The surface in question is a patch of β-strands and neighbouring helix, with both charged and hydrophobic side chains, on a protein from Actinomycetota that contains the allosteric (dimerisation) domain of 2-isopropylmalate synthase LeuA. The binder is a nanobody, and residues are numbered sequentially along each chain. All structures and effects on binding described here are computed, not measured.

Target sequence: MFERPAIISIEESAAEDHTRVAITLSWHDERYRGEAVGLSDPALRPRLVGEATLRAVEQVAHNRIRLRLGAVATTDLGPSQVAMAQVELDGDNGPFVGSALLKDRDASAATVRAVLDAINRRLEQVL

Starting nanobody: QVQLQESGGGLVQAGGSLRLSCAASGSSFSIYVVGWYRQAPGKEREFVAGIISGGITSYADSVKGRFTISRDNAKNTVYLQMNSLKPEDTAVYYCAVGIFYFTSSGGLEGQYPAYWGQGTQVTVSS

Structure prediction before any mutation:
């Protein structure tokens, strides 16, 4: 079982005209930050979170990998809600898919976990 | 939902200038993260220039020094001033809004255009 980066913080700063998301991950007692900014549109919020997460992961990997977010979504699965993420790695067969249950209707935290779940085996190979 | 309307395209002689406008409406506050793109016949759509909150700008190499992106918050409008136009600048120009990525040092890394305008034709004659 591969150890994965831990989530330290999910910072969301929404202004009327734009939203900034910053994700901080912990790996081997170091902290790594990724950011994204975009228009204040609820339909884009999951994508904004996913993009910021990938930027943080690239920092954990010291830019040895380049990741692209293919898709993010939240869906019902019986009584639960699930975040799903599709991630692509340059030069590799893809896409990689990950998922995570929402807890307390926290779509942002679940989206971060789904993105990490999608790429955890590739992180093992790089870290 | 954000709505985007481009204007200012047209026919111009090589060496001339045009100013394109992109006006945003609907959600009304989406112009802080705007890019201009263009598509020539038979080619893929390509990035031209972008501007984000704080006035940070980015330009494609092919237009640096000739094109300037700016914004007017009071009018909720972004402009693309195009000078020293060349026949190879002939294309349909689109504005788009979306998401921008940052490096750990704060520089602009990339973008994801999410919503597009309908486009405006720019034709540069020799």
């Amino acid at each position: 079982m591969f150890e994965r980066p831990a989530i330290i913080s999910i910072e969301e700063s929404a202004a009327e005209d734009h939203t900034r998301v910053a994700i901080t991950l912990s790996w081997h007692d170091e902290r790594y930050r990724g950011e994204a900014v975009g228009l204040s549109d609820p339909a884009l919020r999951p994508r904004l979170v996913g993009e910021a997460t990938l930027r943080a992961v690239e920092q954990v990997a010291h830019n040895r990998i380049r990741l692209r977010l293919g898709a993010v979504a939240t869906t019902d699965l019986g009584p639960s809600q699930v975040a799903m993420a599709q991630v692509e790695l340059d030069g590799d067969n893809g896409p990689f898919v990950g998922s995570a249950l929402l807890k307390d209707r926290d779509a942002s935290a679940a989206t971060v976990r789904a993105v990490l779940d999608a790429i955890n085996r590739r992180l093992e190979q790089v870290l | 939902q954000v709505q985007l309307q481009e204007s200012g395209g047209g026919l111009v002689q090589a060496g001339g200038s045009l100013r394109l406008s992109c006006a945003a409406s609907g959600s009304s506050f989406s112009i802080y993260v705007v890019g201009w793109y263009r598509q020539a016949p038979g080619k893929e759509r390509e990035f031209v220039a972008g501007i984000i909150s704080g006035g940070i700008t980015s330009y494609a190499d092919s237009v640096k020094g000739r094109f300037t992106i700016s914004r007017d918050n009071a009018k909720n409008t972004v402009y693309l001033q195009m000078n020293s136009l060349k026949p190879e600048d002939t294309a349909v120009y689109y504005c788009a809004v979306g998401i921008f990525y940052f490096t750990s040092s704060g520089g602009l890394e990339g973008q994801y255009p999410a919503y597009w305008g309908q486009g405006t034709q720019v034709t540069v004659s020799s």

Each step modifies the reference, meaning the best design so far. At first this is the starting nanobody, which cannot be placed reliably on the target.

Step 1 makes two replacements in the binder's CDR3 loop, Phe102→Asn and Tyr115→Trp, where the old rings have no assignable contacts. The variant is expected to be a weaker binder and is dropped. Its placement is also uncertain, so contacts cannot explain the loss.

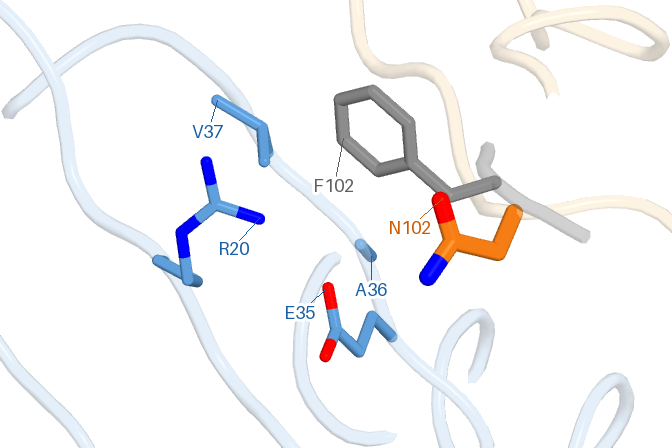
Binder Phe102→Asn, with the old side chain in gray, the new one in orange, and target Arg20, Glu35, Ala36 and Val37 in blue. Only one of the repeated predictions is pictured each time, with dashes for its possible hydrogen bonds; some don't hold up in repeat predictions, and the text doesn't count them.

Step 2 puts charges in place of two CDR3 tyrosines whose partners are still unknown, with Tyr101→Arg and Tyr112→Glu. The pair is predicted to be damaging. No dependable pose appears, and a cost from losing aromatic surface is only a guess.

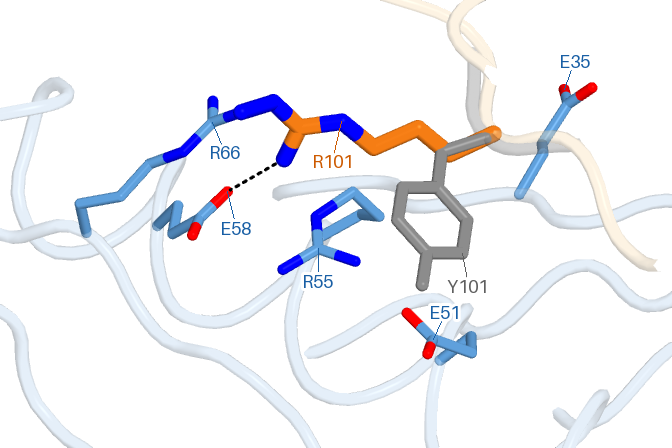
Binder Tyr101→Arg with target Glu35, Glu51, Arg55, Glu58 and Arg66.

Step 3 enlarges two residues, again without known contacts, through Ser53→Tyr in CDR2 and Val97→Trp at the base of CDR3. Weaker binding is expected. The complex stays ill defined and offers no structural explanation.

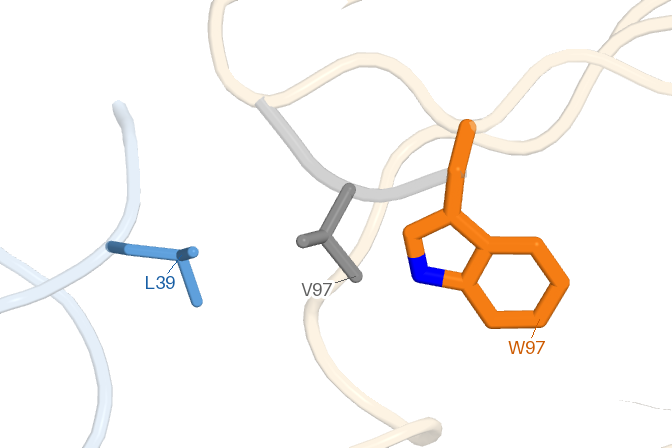
Binder Val97→Trp with target Leu39.

Step 4 tries Gly98→Tyr and Glu109→Trp in the still unplaced CDR3. These replacements are predicted to be damaging, and the new rings have no reliable partners. Glycine permits close approaches and unusual backbone angles, so its loss may matter, but the two effects cannot be separated.

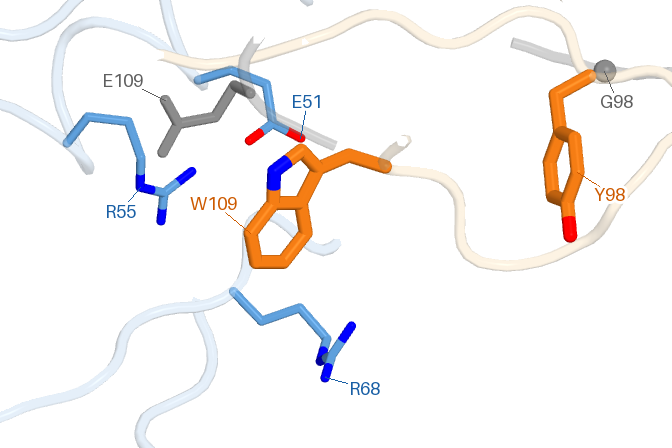
Binder Gly98→Tyr and Glu109→Trp, with the old binder laid onto the new pose, and target Glu51, Arg55 and Arg68.

Step 5 is the lone CDR3 replacement Ile99→Leu, which moves the branch of a side chain whose contacts are as yet undefined. The result is expected to be a weaker binder, again without a trustworthy pose. Since size and hydrophobicity hardly change, branching at the β-carbon may be what counts.

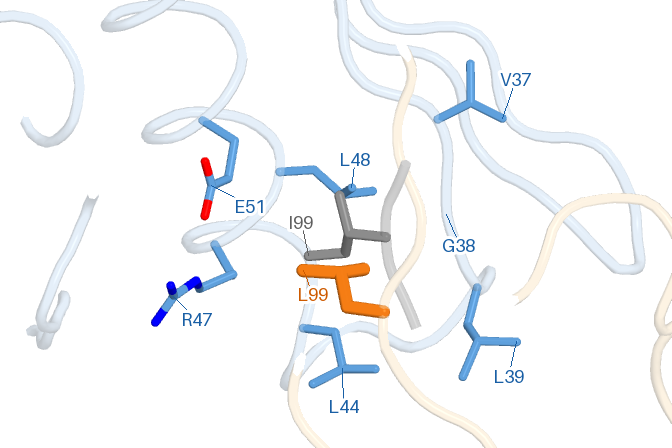
Binder Ile99→Leu with target Val37, Leu39, Leu44, Arg47, Leu48 and Glu51.

Step 6 adds a hydroxyl with Phe100→Tyr and removes a ring with Tyr115→Leu, both at CDR3 sites lacking established partners. The prediction is that the combination is damaging, so the starting design remains the reference. With the docking unresolved, the cause is unclear.

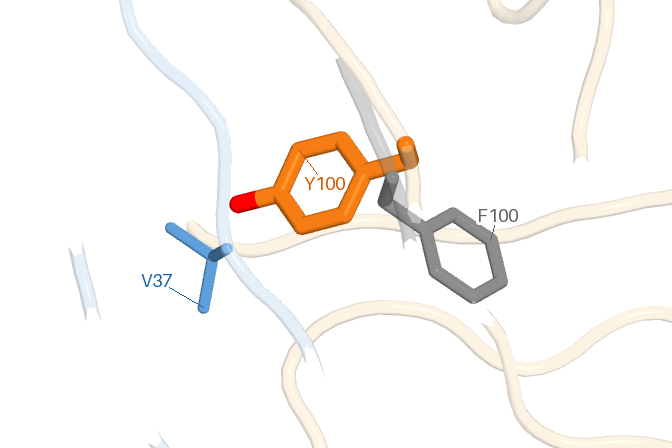
Binder Phe100→Tyr with target Val37.

Step 7 shrinks two residues of undetermined contacts, through Phe29→Ser in CDR1 and Gln111→Gly in CDR3. This variant is expected to be a stronger binder and becomes the reference. It has a well-defined pose, although Ser29 makes no lasting contact and Gly111 only grazes target Glu51. The benefit is therefore probably indirect, perhaps from removing an obstruction or letting a loop settle differently, and neither replacement can take sole credit.

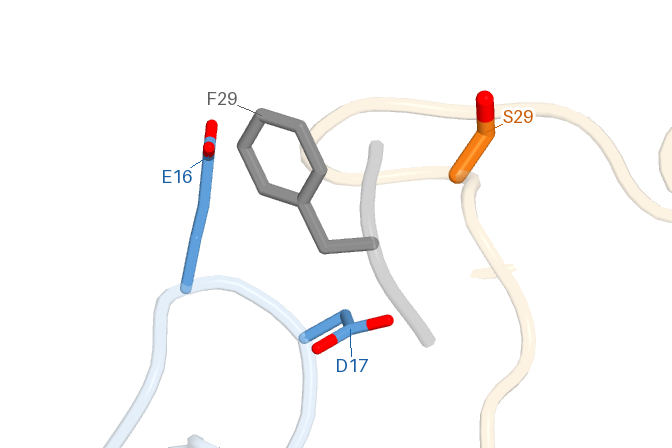
Binder Phe29→Ser with target Glu16 and Asp17.

Step 8 combines Tyr32→Leu and Tyr101→Asp. In the reference, Tyr32 of CDR1 rests against target His18 and Val37, while Tyr101 lies on target Ala36 and Arg55 and hydrogen-bonds to Arg66. The change is predicted to be severely damaging, and the defined pose is lost. Aspartate might seem a good match for nearby arginines, but any attraction apparently fails to make up for two broad rings.

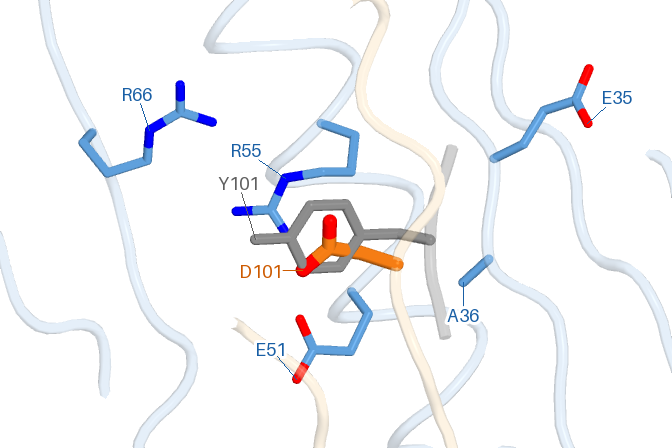
Binder Tyr101→Asp with target Glu35, Ala36, Glu51, Arg55 and Arg66.

Step 9 trims one carbon with Ile99→Val, where the isoleucine sits against Arg47, Leu48 and Glu51 of the target helix. The replacement is predicted to be highly advantageous and is carried forward. Val99 keeps those partners and adds target Leu44, although binder Phe102 loses touch with target Arg20. Valine retains the β-branch that suits an extended backbone, and its smaller size may let the loop seat better. That reading also fits the poorer result with leucine, though leucine was tried in the starting design.

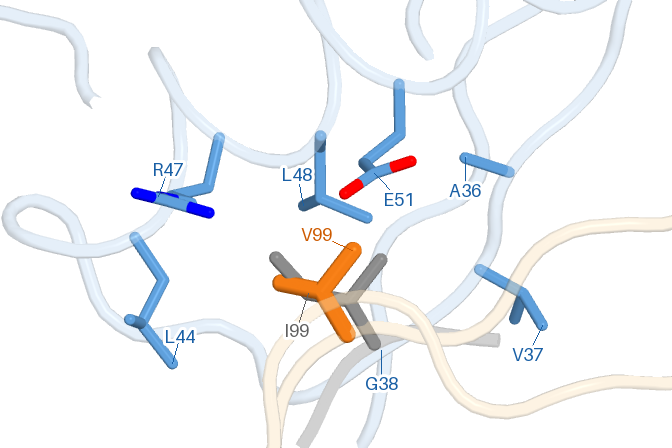
Binder Ile99→Val with target Val37, Leu44, Arg47, Leu48 and Glu51.

Step 10 tests Phe102→Ile alone. The phenylalanine leans on target Glu35 and Val37, and its backbone hydrogen-bonds to that of Glu35. A much weaker binder is expected. Ile102 preserves the hydrogen bond and the Glu35 contact but no longer reaches Val37, suggesting that backbone pairing is not enough and that the flat ring is valuable for spanning the face of the strand.

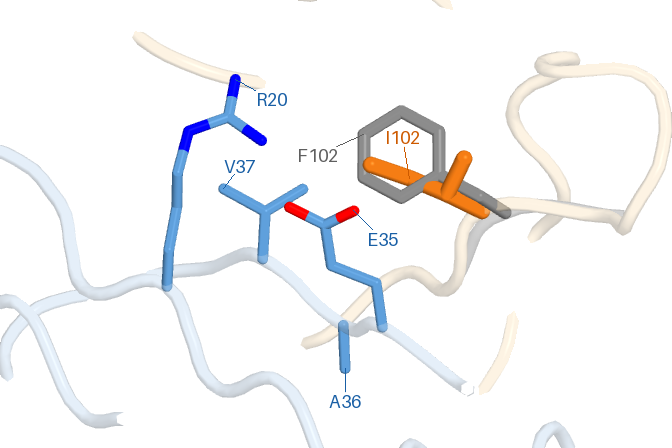
Binder Phe102→Ile with target Arg20, Glu35, Ala36 and Val37.

Step 11 pairs Val33→Met in CDR1 with Gly98→Ile. Val33 lightly brushes target Val37 and Gly38, and Gly98 shares a main-chain hydrogen bond with target Leu39. Together they are predicted to be very damaging replacements. The binder shifts, and neither new residue holds a contact. Binder Ser30, Tyr32 and Val99 also part from target Asp17, Val37 and Arg47, respectively. There may be no room for a side chain at position 98, which would fit step 4, but the methionine could contribute too.

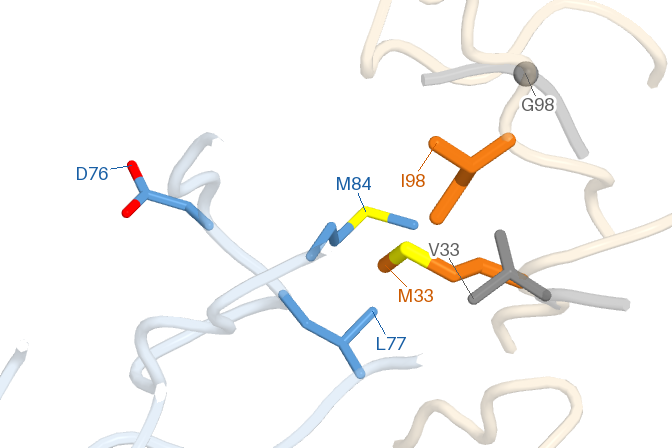
Binder Gly98→Ile and Val33→Met, with the old binder laid onto the new pose, and target Asp76, Leu77 and Met84.

Step 12 introduces Phe102→Tyr and Gly111→Leu. Phe102 pairs with the backbone of target Glu35 and covers Glu35 and Val37, while Gly111 just skims target Arg47 and Glu51. The variant is expected to be a far weaker binder, and it can no longer be placed with confidence. The hydroxyl may be hard to accommodate, or leucine may crowd the helix or restrict the loop.

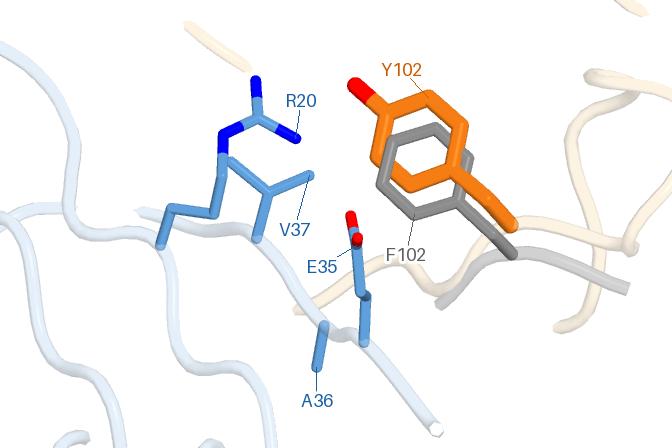
Binder Phe102→Tyr with target Arg20, Glu35, Ala36 and Val37.

Step 13 makes Glu109→Gly and Pro113→Ala at CDR3 positions that have no persistent contact with the target. The pair is predicted to be advantageous, and both enter the reference. The new residues do not engage the target either, but binder Phe102 now also meets target Arg20 and Ala36. A more pliable loop may seat that ring better, or losing a negative charge may help; the share of each replacement is unknown.

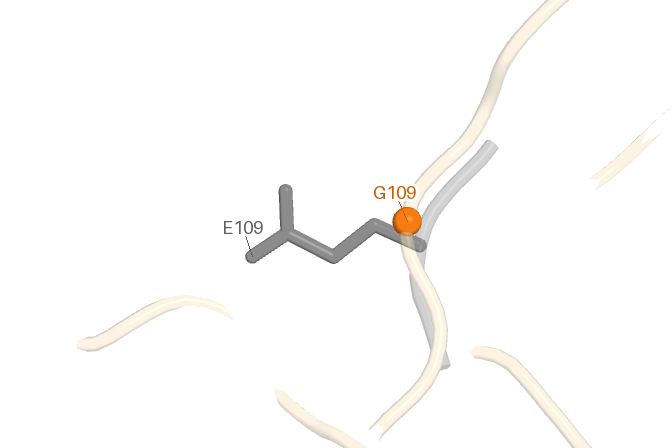
Binder Glu109→Gly, with no target residue close enough to be drawn.

Step 14 applies Tyr101→Val and Tyr112→His. Here Tyr101 lies against target Arg55, and Tyr112 against target Leu44 and Arg47. Binding is expected to be much weaker. Val101 still meets Arg55, while His112 keeps Arg47 but loses Leu44. The smaller, more polar histidine probably covers the helix less well, and valine lacks an aromatic face to offer arginine, so either could be responsible.

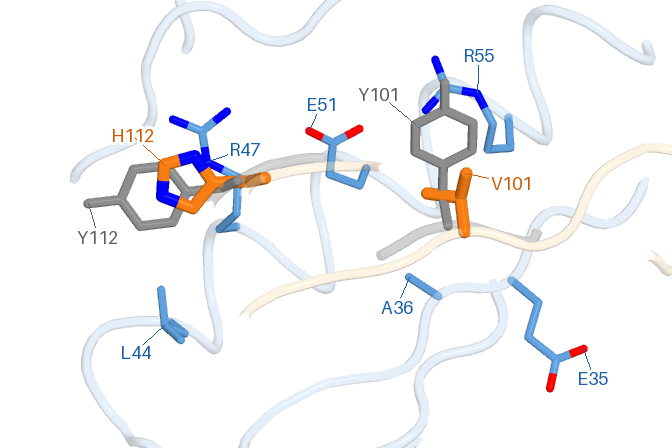
Binder Tyr101→Val and Tyr112→His with target Glu35, Ala36, Leu44, Arg47, Glu51 and Arg55.

Step 15 is the single replacement Tyr115→Asn, at a ring that rests on target Leu39. It is predicted to be damaging, and the reference stands. Asn115 scarcely reaches Leu39, so lost hydrophobic contact is the likely cost. Hydrophobicity alone may not suffice, since tryptophan and leucine here also belonged to poorer variants, though each came with a second replacement.

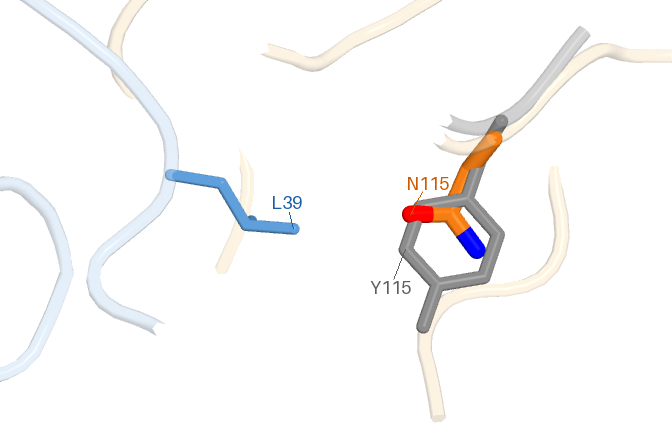
Binder Tyr115→Asn with target Leu39.

The best design overall comes from step 13 and carries Phe29→Ser, Ile99→Val, Glu109→Gly, Gln111→Gly and Pro113→Ala. It is expected to be a far stronger binder than the starting nanobody, and its interface is modelled with confidence.

Final sequence: QVQLQESGGGLVQAGGSLRLSCAASGSSSSIYVVGWYRQAPGKEREFVAGIISGGITSYADSVKGRFTISRDNAKNTVYLQMNSLKPEDTAVYYCAVGVFYFTSSGGLGGGYAAYWGQGTQVTVSS

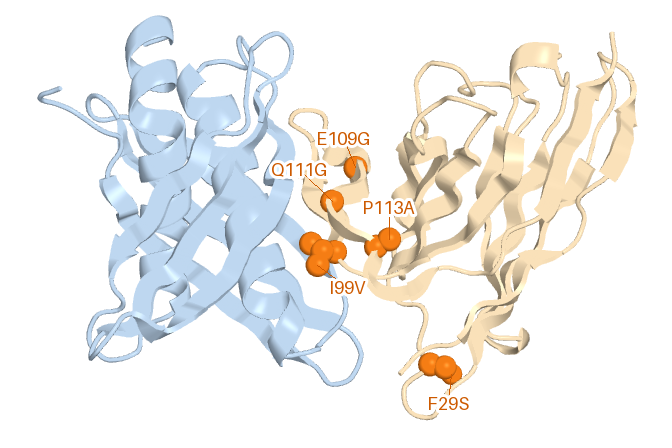
The whole final complex, with the target in pale blue, the binder in pale orange and the side chains that differ from the start as orange spheres.

The predictions favor a binder whose CDR3 runs along the target strand, with the backbones of Gly98, Phe100 and Phe102 hydrogen-bonded to target Leu39, Val37 and Glu35, respectively. Single replacements give the clearest side-chain preferences: a small, β-branched valine at binder position 99 against the helix, a phenylalanine at 102 across the strands, and a tyrosine rather than a short polar residue at 115 over target Leu39.

Paired replacements give less direct support for keeping binder Tyr32 on target His18 and Val37, Tyr101 on target Arg55, and Tyr112 on target Leu44 and Arg47. They also favor glycine at binder position 98 and small residues at 29, 109, 111 and 113, where the latter four seem to help without gripping the target themselves. The changes to avoid, by these predictions, are adding bulk at 98 or 111 and trading the interface rings for smaller or charged side chains, even where the target offers an opposite charge nearby.